Researcher: How can a nanobody grip a surface where exposed hydrocarbon sits among charged side chains? The target is UPF0102 protein A2907_02815 from the Parcubacteria group.

Target: MDNITTGKYGENLATEFLMKKGYRILERNFKKPWGELDIIAEHGSDIIFIEVKTQNKDNRFFIKPEENITPFKKKQLIKSAGGYLAFKRRLDNKWRIDVIAVELSVGGISDIRHIENAVTE

Starting nanobody: QVQLQESGGGLVQAGGSLRLSCAASGSISSIILMGWYRQAPGKEREFVAAIIDGDITIYADSVKGRFTISRDNAKNTVYLQMNSLKPEDTAVYYCAVLLIRNKGSAYWGQGTQVTVSS

This is the structural model for those sequences.
């Protein structure tokens, strides 16, 4: 499975995982010249922006997903989230940025982890 | 907590210009976004323009090329330069500020009236 197909597969798994947890998916792959976001969901009245990290467990460097988010990526996510809220007129909603880490093995899914409020600054 | 004071509204003839200001004060932490919204009588509040992190600007299609948003970070103040004004720009203009902290909703100003006569 190539990197593009692996990323899309991981995003599909994250979407299903969120729905089973009672999240409503608002948008996927939101792209504008000023920002992009993998998954945007609603849980209660909160808007949750989800960054999906998919890794192949069998051949990977052992690093936790939250440790892999660079300062530049965090800033990009915050800017994109802010832009989305403004553009979609959702500034009155509370919001957060989460990470879902999907680990794959030769036999399929190894683990899915949901790190709530993974990006705060 | 955070107070927003808009100014610069008024009455202007079509084709004219106005400059709105919004100063943020109080318990200010890191500001993600400062922006402008407007609401005409009988209509929903609509997005006008935003400036993110001091350098990225977003505009509604209806105002692109006519309005310019800018920010003075030292004063925590956002400006909206409105040129080539049209009667359909008539509305109450609201300032909004989104802070990074605490997953909170935005803060809103009380609004400033802009009236464009034909």
């Amino acid at each position: 499975m190539d990197n593009i197909t692996t990323g899309k597969y991981g995003e599909n798994l994250a979407t299903e995982f969120l729905m089973k947890k009672g999240y409503r998916i608002l948008e996927r792959n939101f792209k504008k010249p000023w920002g992009e976001l993998d998954i945007i969901a609603e849980h209660g009245s909160d808007i949750i922006f989800i960054e999906v990290k998919t890794q192949n467990k069998d051949n990977r460097f052992f690093i936790k997903p939250e440790e892999n988010i660079t300062p530049f990526k965090k800033k990009q996510l915050i800017k994109s989230a802010g832009g989305y809220l403004a553009f979609k007129r959702r500034l009155d909603n509370k919001w957060r940025i989460d990470v879902i880490a999907v680990e794959l093995s030769v036999g399929g899914i190894s683990d899915i982890r949901h790190i709530e409020n993974a990006v705060t600054e | 907590q955070v107070q927003l004071q808009e100014s610069g509204g008024g009455l202007v003839q079509a084709g004219g210009s106005l400059r709105l200001s919004c100063a943020a004060s109080g318990s200010i932490s890191s500001i993600i976004l400062m922006g402008w919204y407007r609401q005409a009588p009988g209509k929903e509040r609509e997005f006008v323009a935003a400036i993110i992190d001091g350098d990225i600007t977003i505009y509604a299609d209806s105002v692109k090329g006519r309005f310019t948003i800018s920010r003075d970070n030292a004063k925590n103040t956002v400006y909206l330069q409105m040129n080539s004004l049209k009667p359909e720009d008539t509305a109450v203009y609201y300032c909004a500020v989104l802070l990074i902290r605490n997953k909170g909703s935005a803060y809103w100003g009380q609004g400033t009236q802009v009236t464009v006569s034909s």

Modeller: It must cover the greasy parts without stranding charges away from water. All structures and changes in binding here are computed, with nothing measured. Numbering runs sequentially along each chain, without an antibody scheme. Changed residues are always the binder's, and their contacts the target's.

Researcher: Take Ile52 to Asp, Leu99 to Phe and Lys103 to Ile. Ile52 rests on target Lys79, Leu99 grazes Trp95, and Lys103 meets Arg96 and pairs backbones with Trp95.

Modeller: That ranks far worse than the start. No reliable pose emerges, so contacts cannot explain why.

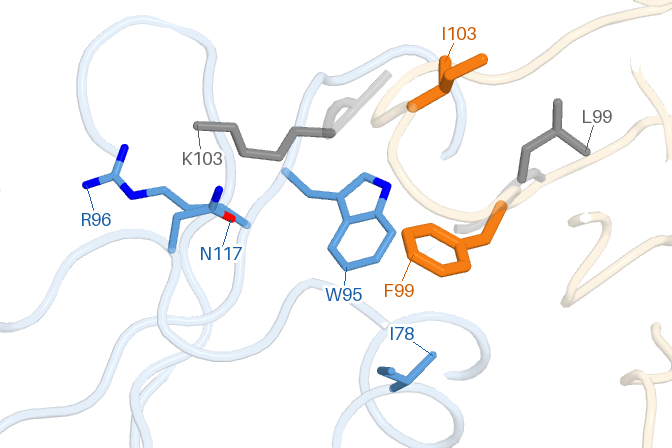
Lys103 to Ile and Leu99 to Phe, overlaid on the earlier pose near target Trp95, with old side chains gray, new ones orange and target residues blue. Each close-up shows one of several predicted models, with close polar atoms joined by dashes; the discussion ignores those that don't recur across predictions.

Researcher: What about Ile100 to Phe, Gly104 to Phe and Ser105 to Asn? Ile100 contacts target Ile78, Thr120 and Glu121, Gly104 skims Asn93 through Trp95, and Ser105 touches Asp92.

Modeller: The ranking hardly moves, so the start remains the incumbent. Phe100 adds Trp95 and Val119, and Phe104 meets Lys94, but Asn105 has no lasting contact. Gains and losses may cancel.

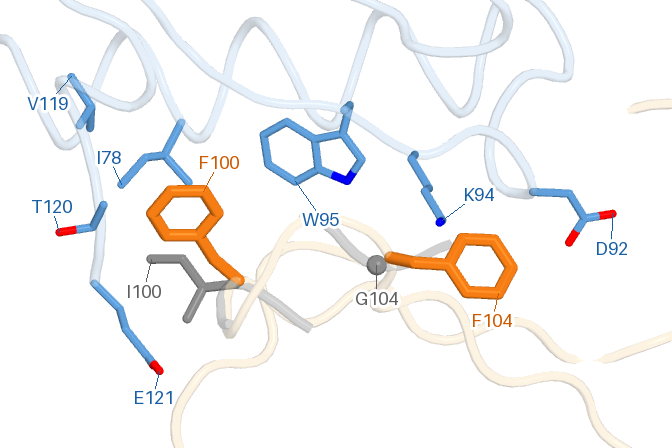
Ile100 to Phe and Gly104 to Phe near target Lys94, Trp95 and Val119.

Researcher: And Ile32 to Val with Ala106 to Pro? Ile32 lies against target Ile78 and Trp95, while Ala106 pairs backbones with Leu91.

Modeller: This candidate ranks worse. Val32 no longer reaches Trp95, and proline lacks an amide hydrogen for the Leu91 bond. Either loss could matter.

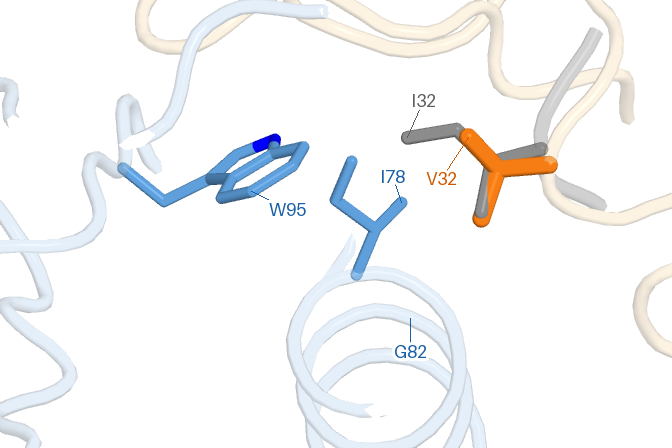
Ile32 to Val beside target Ile78 and Trp95.

Researcher: Consider Ile56 to Thr, Asn102 to Pro and Gly104 to Thr. Ile56 leans on target Lys79, Asn102 has no steady partner, and Gly104 only skims the surface.

Modeller: It ranks better and becomes the incumbent. Thr56 hydrogen-bonds to Lys79 and reaches Trp34, Pro102 nestles against Trp95, Arg96 and Thr120, and Thr104's backbone bonds to Trp95. Proline may also steady CDR3, though no change can take sole credit.

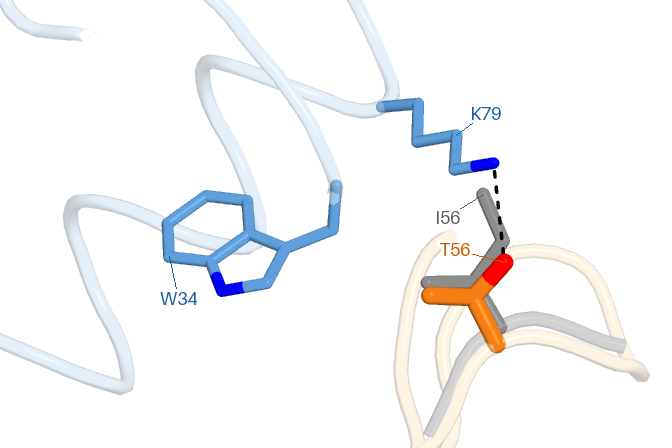
Ile56 to Thr beside target Trp34 and Lys79.

Researcher: How do Asp53 to His, Leu98 to Phe and Pro102 to Tyr fare? Asp53 forms a salt bridge with target Lys75, Leu98 touches Leu91, and Pro102 sits as you describe.

Modeller: Far worse in rank. Phe98 adds Leu85 and Trp95, but His53 loses the salt bridge and Tyr102 touches only Asn117. Thr104's bond to Trp95 also disappears, suggesting a displaced loop.

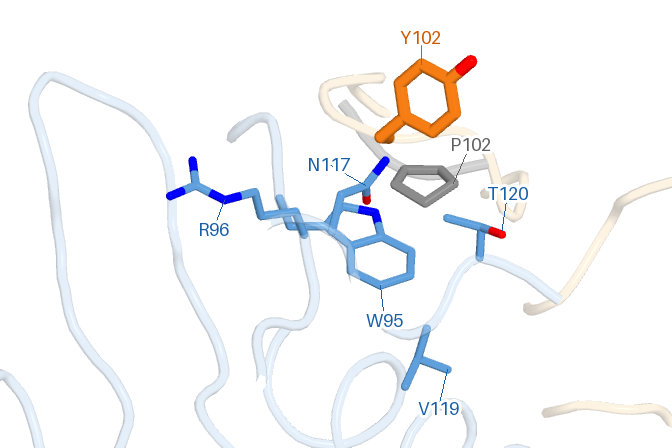
Pro102 to Tyr near target Trp95, Arg96 and Asn117.

Researcher: Suppose we change Ile32 to Leu and Ser105 to Thr, where the originals touch target Ile78 and Trp95, and Asp92, respectively.

Modeller: The pair ranks better, and both carry forward. Leu32 adds Gly82, while Thr105 extends to Asn93 and Lys94. Leucine branches farther from the backbone, which may suit the space over a helical glycine.

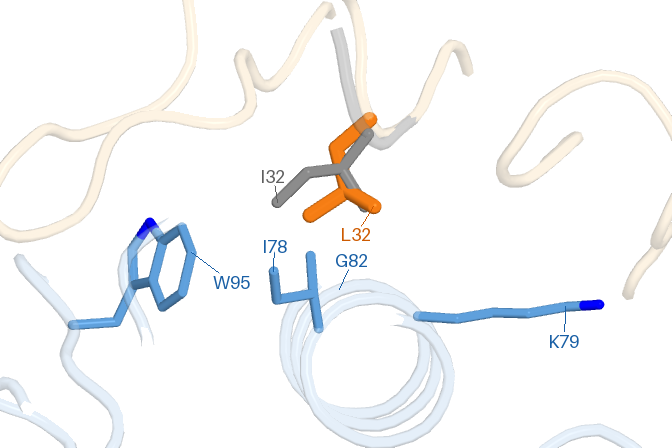
Ile32 to Leu among target Ile78, Gly82 and Trp95.

Researcher: Then Ile52 to Tyr, Leu98 to Gln and Thr105 to Tyr? These currently meet target Lys79, Leu91, and Asp92 through Lys94, respectively.

Modeller: Together they rank far worse. Tyr52 hydrogen-bonds to the Lys79 and Gly83 backbone, the other two keep their partners, and Thr56 leaves Trp34. Placing polar glutamine against Leu91 may cost more than the new bonds return.

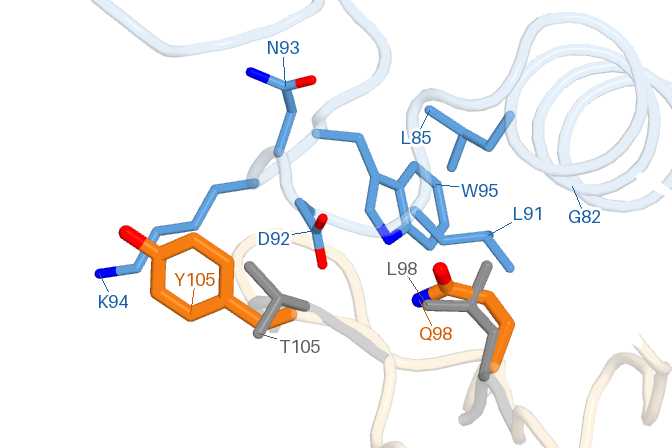
Thr105 to Tyr and Leu98 to Gln near target Leu91 through Lys94.

Researcher: What of Leu32 to Val and Leu98 to Tyr? Leu32 spans target Ile78, Gly82 and Trp95, and Leu98 contacts Leu91.

Modeller: The result ranks far worse. Tyr98 gains Leu85 and hydrogen-bonds to Trp95, but Val32 merely brushes Ile78. Valine again looks too short.

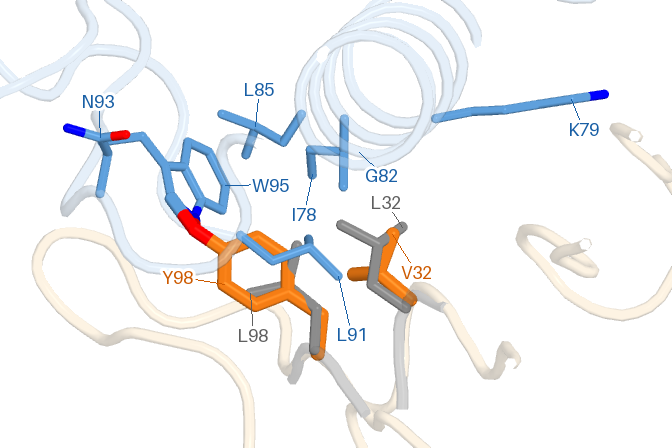
Leu98 to Tyr and Leu32 to Val near target Ile78, Leu85 and Trp95.

Researcher: Take Asp53 to Glu, Asp55 to Trp and Pro102 to Ile. The aspartates now only graze target Lys75 and Lys79, while Pro102 meets Trp95, Arg96 and Thr120.

Modeller: This ranks worse. Glu53 and Trp55 find no stable partner, Ile102 trades Arg96 and Thr120 for Asn117, and Thr56 loses its Lys79 bond. Proline's compact ring may fit better.

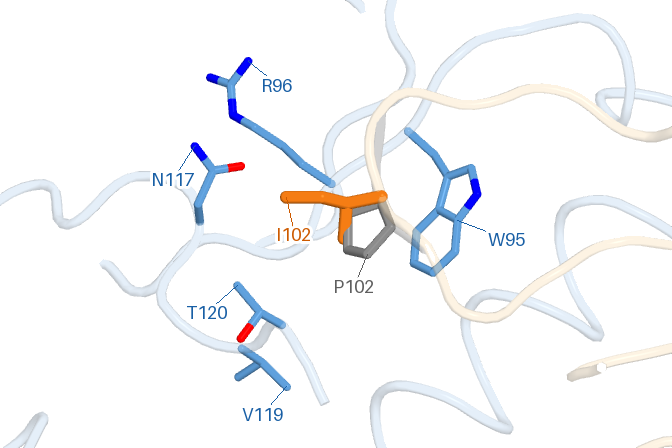
Pro102 to Ile near target Trp95, Arg96 and Asn117.

Researcher: How about Leu33 to Gln, Asp55 to Gln and Lys103 to Asp? Leu33 covers target Ala86, Asp55 brushes Lys79, and Lys103 touches Asn117 while bonding to Trp95's backbone.

Modeller: It ranks far below the incumbent. Gln33 makes only glancing contact and Gln55 nothing steady. Asp103 keeps the backbone bond but lies near target Asp46, so repulsion probably compounds the lost packing.

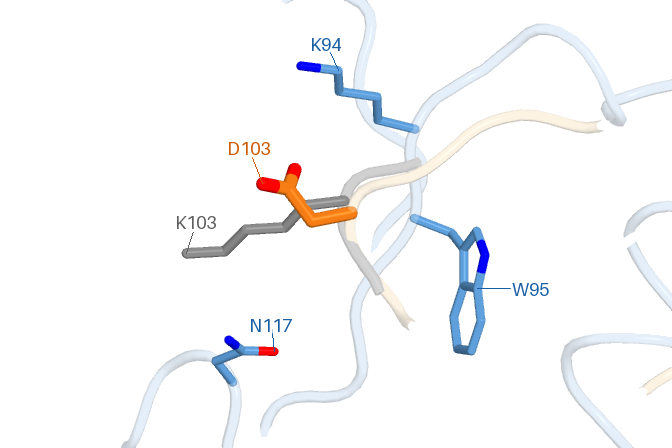
Lys103 to Asp near target Trp95 and Asn117.

Researcher: And Ile52 to Leu, Gly54 to Glu and Ile100 to Ser? Ile52 rests on target Lys79, Gly54 has no regular contact, and Ile100 touches Ile78 and Glu121.

Modeller: These rank better, giving a new incumbent. Leu52 adds Gly82, Glu54 just reaches Lys75 and Lys79, and Ser100 gives up Ile78 but hydrogen-bonds to Glu121. A hydroxyl plausibly suits that carboxylate, though the contributions are inseparable.

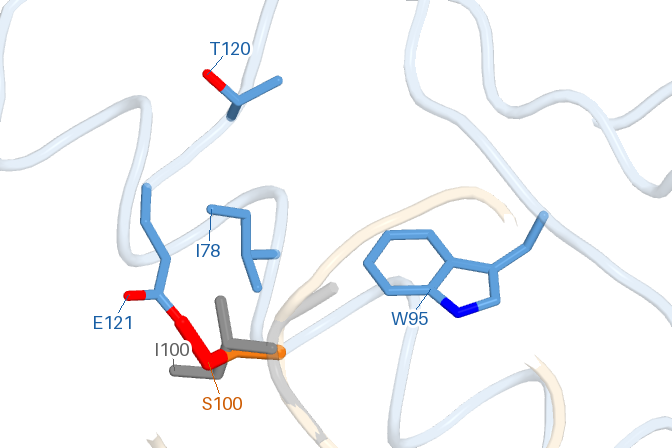
Ile100 to Ser near target Ile78 and Glu121.

Researcher: Consider Leu32 to Pro and Ser100 to Asn. Leu32 covers target Ile78, Gly82 and Trp95, and Ser100 bonds to Glu121.

Modeller: That combination ranks far worse. Pro32 retains only Ile78, and Asn100 touches Ile78 and Glu121 without the hydrogen bond. Binder Leu52 also leaves Gly82, suggesting a looser fit along the helix.

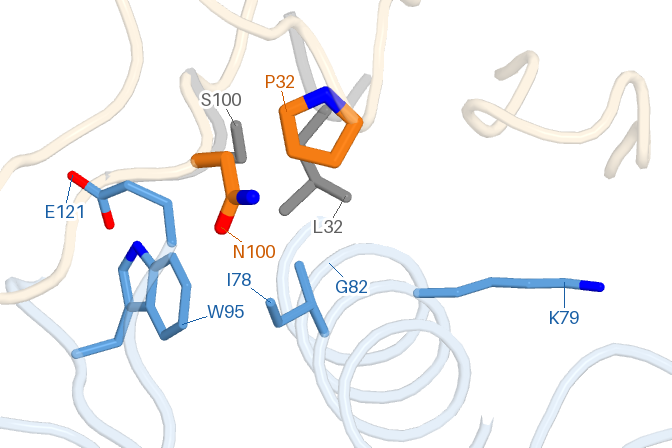
Ser100 to Asn and Leu32 to Pro near target Ile78, Trp95 and Glu121.

Researcher: What happens with Ser30 to Leu and Leu98 to Phe? Ser30 grazes target Glu121, and Leu98 lies on Leu91.

Modeller: The candidate ranks worse. Leu30 makes no lasting contact and Phe98 gains none, while binder Leu32 loses Gly82 and Trp95. The ring may disturb neighbouring packing.

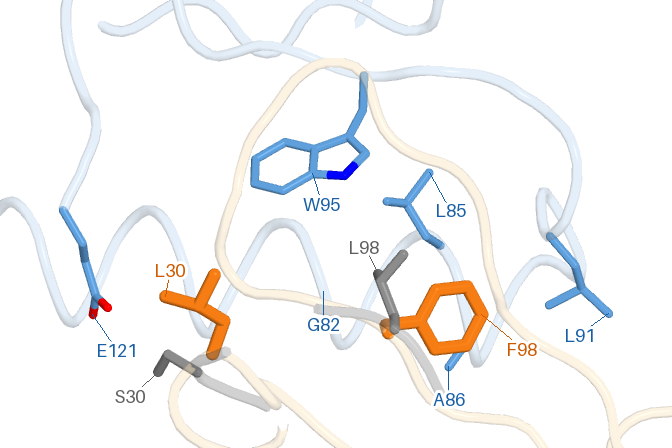
Leu98 to Phe and Ser30 to Leu near target Leu91, Trp95 and Glu121.

Researcher: And Leu33 to Ile, Ile58 to Val and Ala106 to Pro? Leu33 meets target Gly82 and Ala86, Ile58 meets Trp34, Gly83 and Phe87, and Ala106 bonds to Leu91's backbone.

Modeller: They rank far worse. Ile33 swaps Ala86 for Leu91, Val58 keeps only Phe87, and Pro106 forfeits the backbone bond. Binder Tyr37 and Phe47 both leave Ala86, so the framework seems unseated.

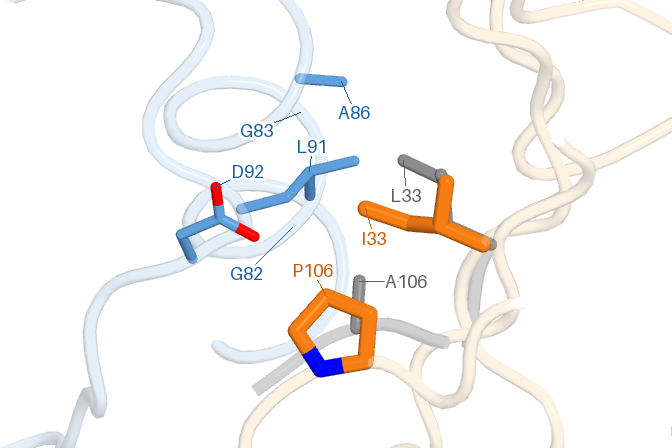
Leu33 to Ile and Ala106 to Pro near target Ala86 and Leu91.

Researcher: Suppose we change Leu33 to Glu and Leu52 to Met. Both leucines touch target Gly82, with Leu33 also on Ala86 and Leu52 on Lys79.

Modeller: This ranks far worse, with no dependable pose to inspect. Burying a charge against that nonpolar patch is a possible cause.

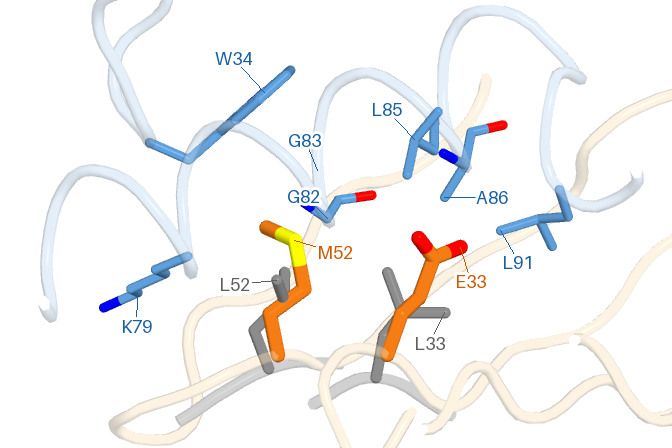
Leu33 to Glu and Leu52 to Met, overlaid on the earlier pose near target Lys79, Gly82 and Ala86.

Researcher: What about Thr56 to Ser, Leu98 to Phe and Ser100 to Glu? Thr56 touches target Trp34 and bonds to Lys79, Leu98 meets Leu91, and Ser100 bonds to Glu121.

Modeller: The trio ranks far worse. Ser56 keeps its bond but loses packing, and Glu100 probably repels Glu121. Phe98 adds Gly82, Leu85 and Trp95, yet binder Leu32 again loses Trp95.

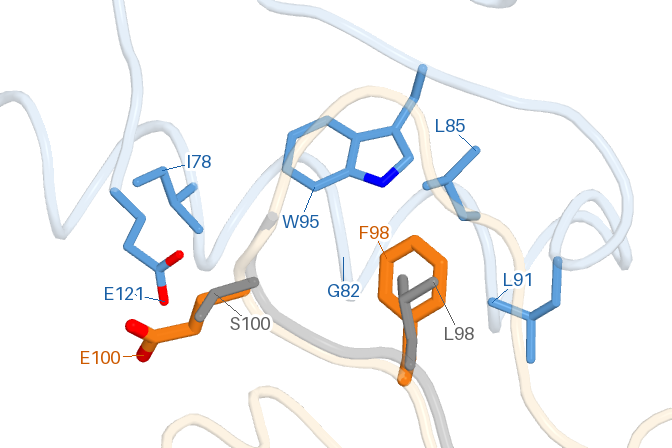
Leu98 to Phe and Ser100 to Glu near target Leu91, Trp95 and Glu121.

Researcher: Which design is best overall?

Modeller: The incumbent carrying Leu32, Leu52, Glu54, Thr56, Ser100, Pro102, Thr104 and Thr105. It ranks far better than the start, with a confidently predicted interface.

Final nanobody: QVQLQESGGGLVQAGGSLRLSCAASGSISSILLMGWYRQAPGKEREFVAAILDEDTTIYADSVKGRFTISRDNAKNTVYLQMNSLKPEDTAVYYCAVLLSRPKTTAYWGQGTQVTVSS

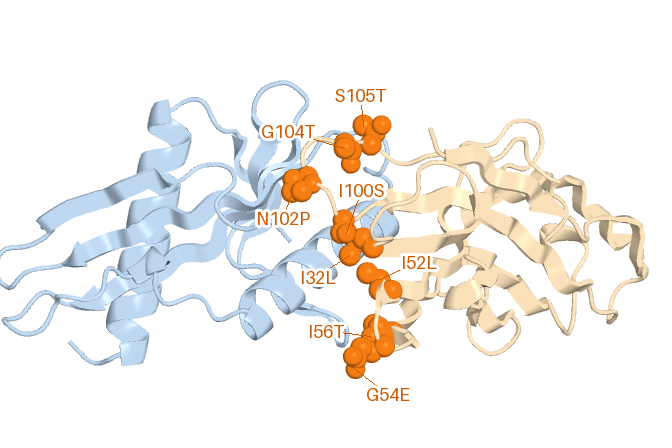
The whole final complex, with the target pale blue, the binder pale orange and changed side chains as orange spheres.

Researcher: So what does this target want?

Modeller: The predictions favor aliphatic cover over its helix: binder Leu32, Leu33 and Leu52 around target Gly82, and binder Ile58 against Trp34, Gly83 and Phe87. Framework Tyr37 and Phe47 hold target Ala86, while binder Leu98 and Trp108 cover Leu91. Small hydroxyl side chains suit the charged edges, with binder Thr56 at Lys79, Ser100 at Glu121 and Thr105 beside Asp92. In CDR3, they favor compact Pro102 and intact backbone bonds from Lys103 and Ala106 to target Trp95 and Leu91.

Changes always come in groups, so the warnings are inferences. The predictions disfavor shorter side chains at binder position 32, polar ones at 33, aromatic or polar ones at 98, acids at 100 or 103, and proline at 106.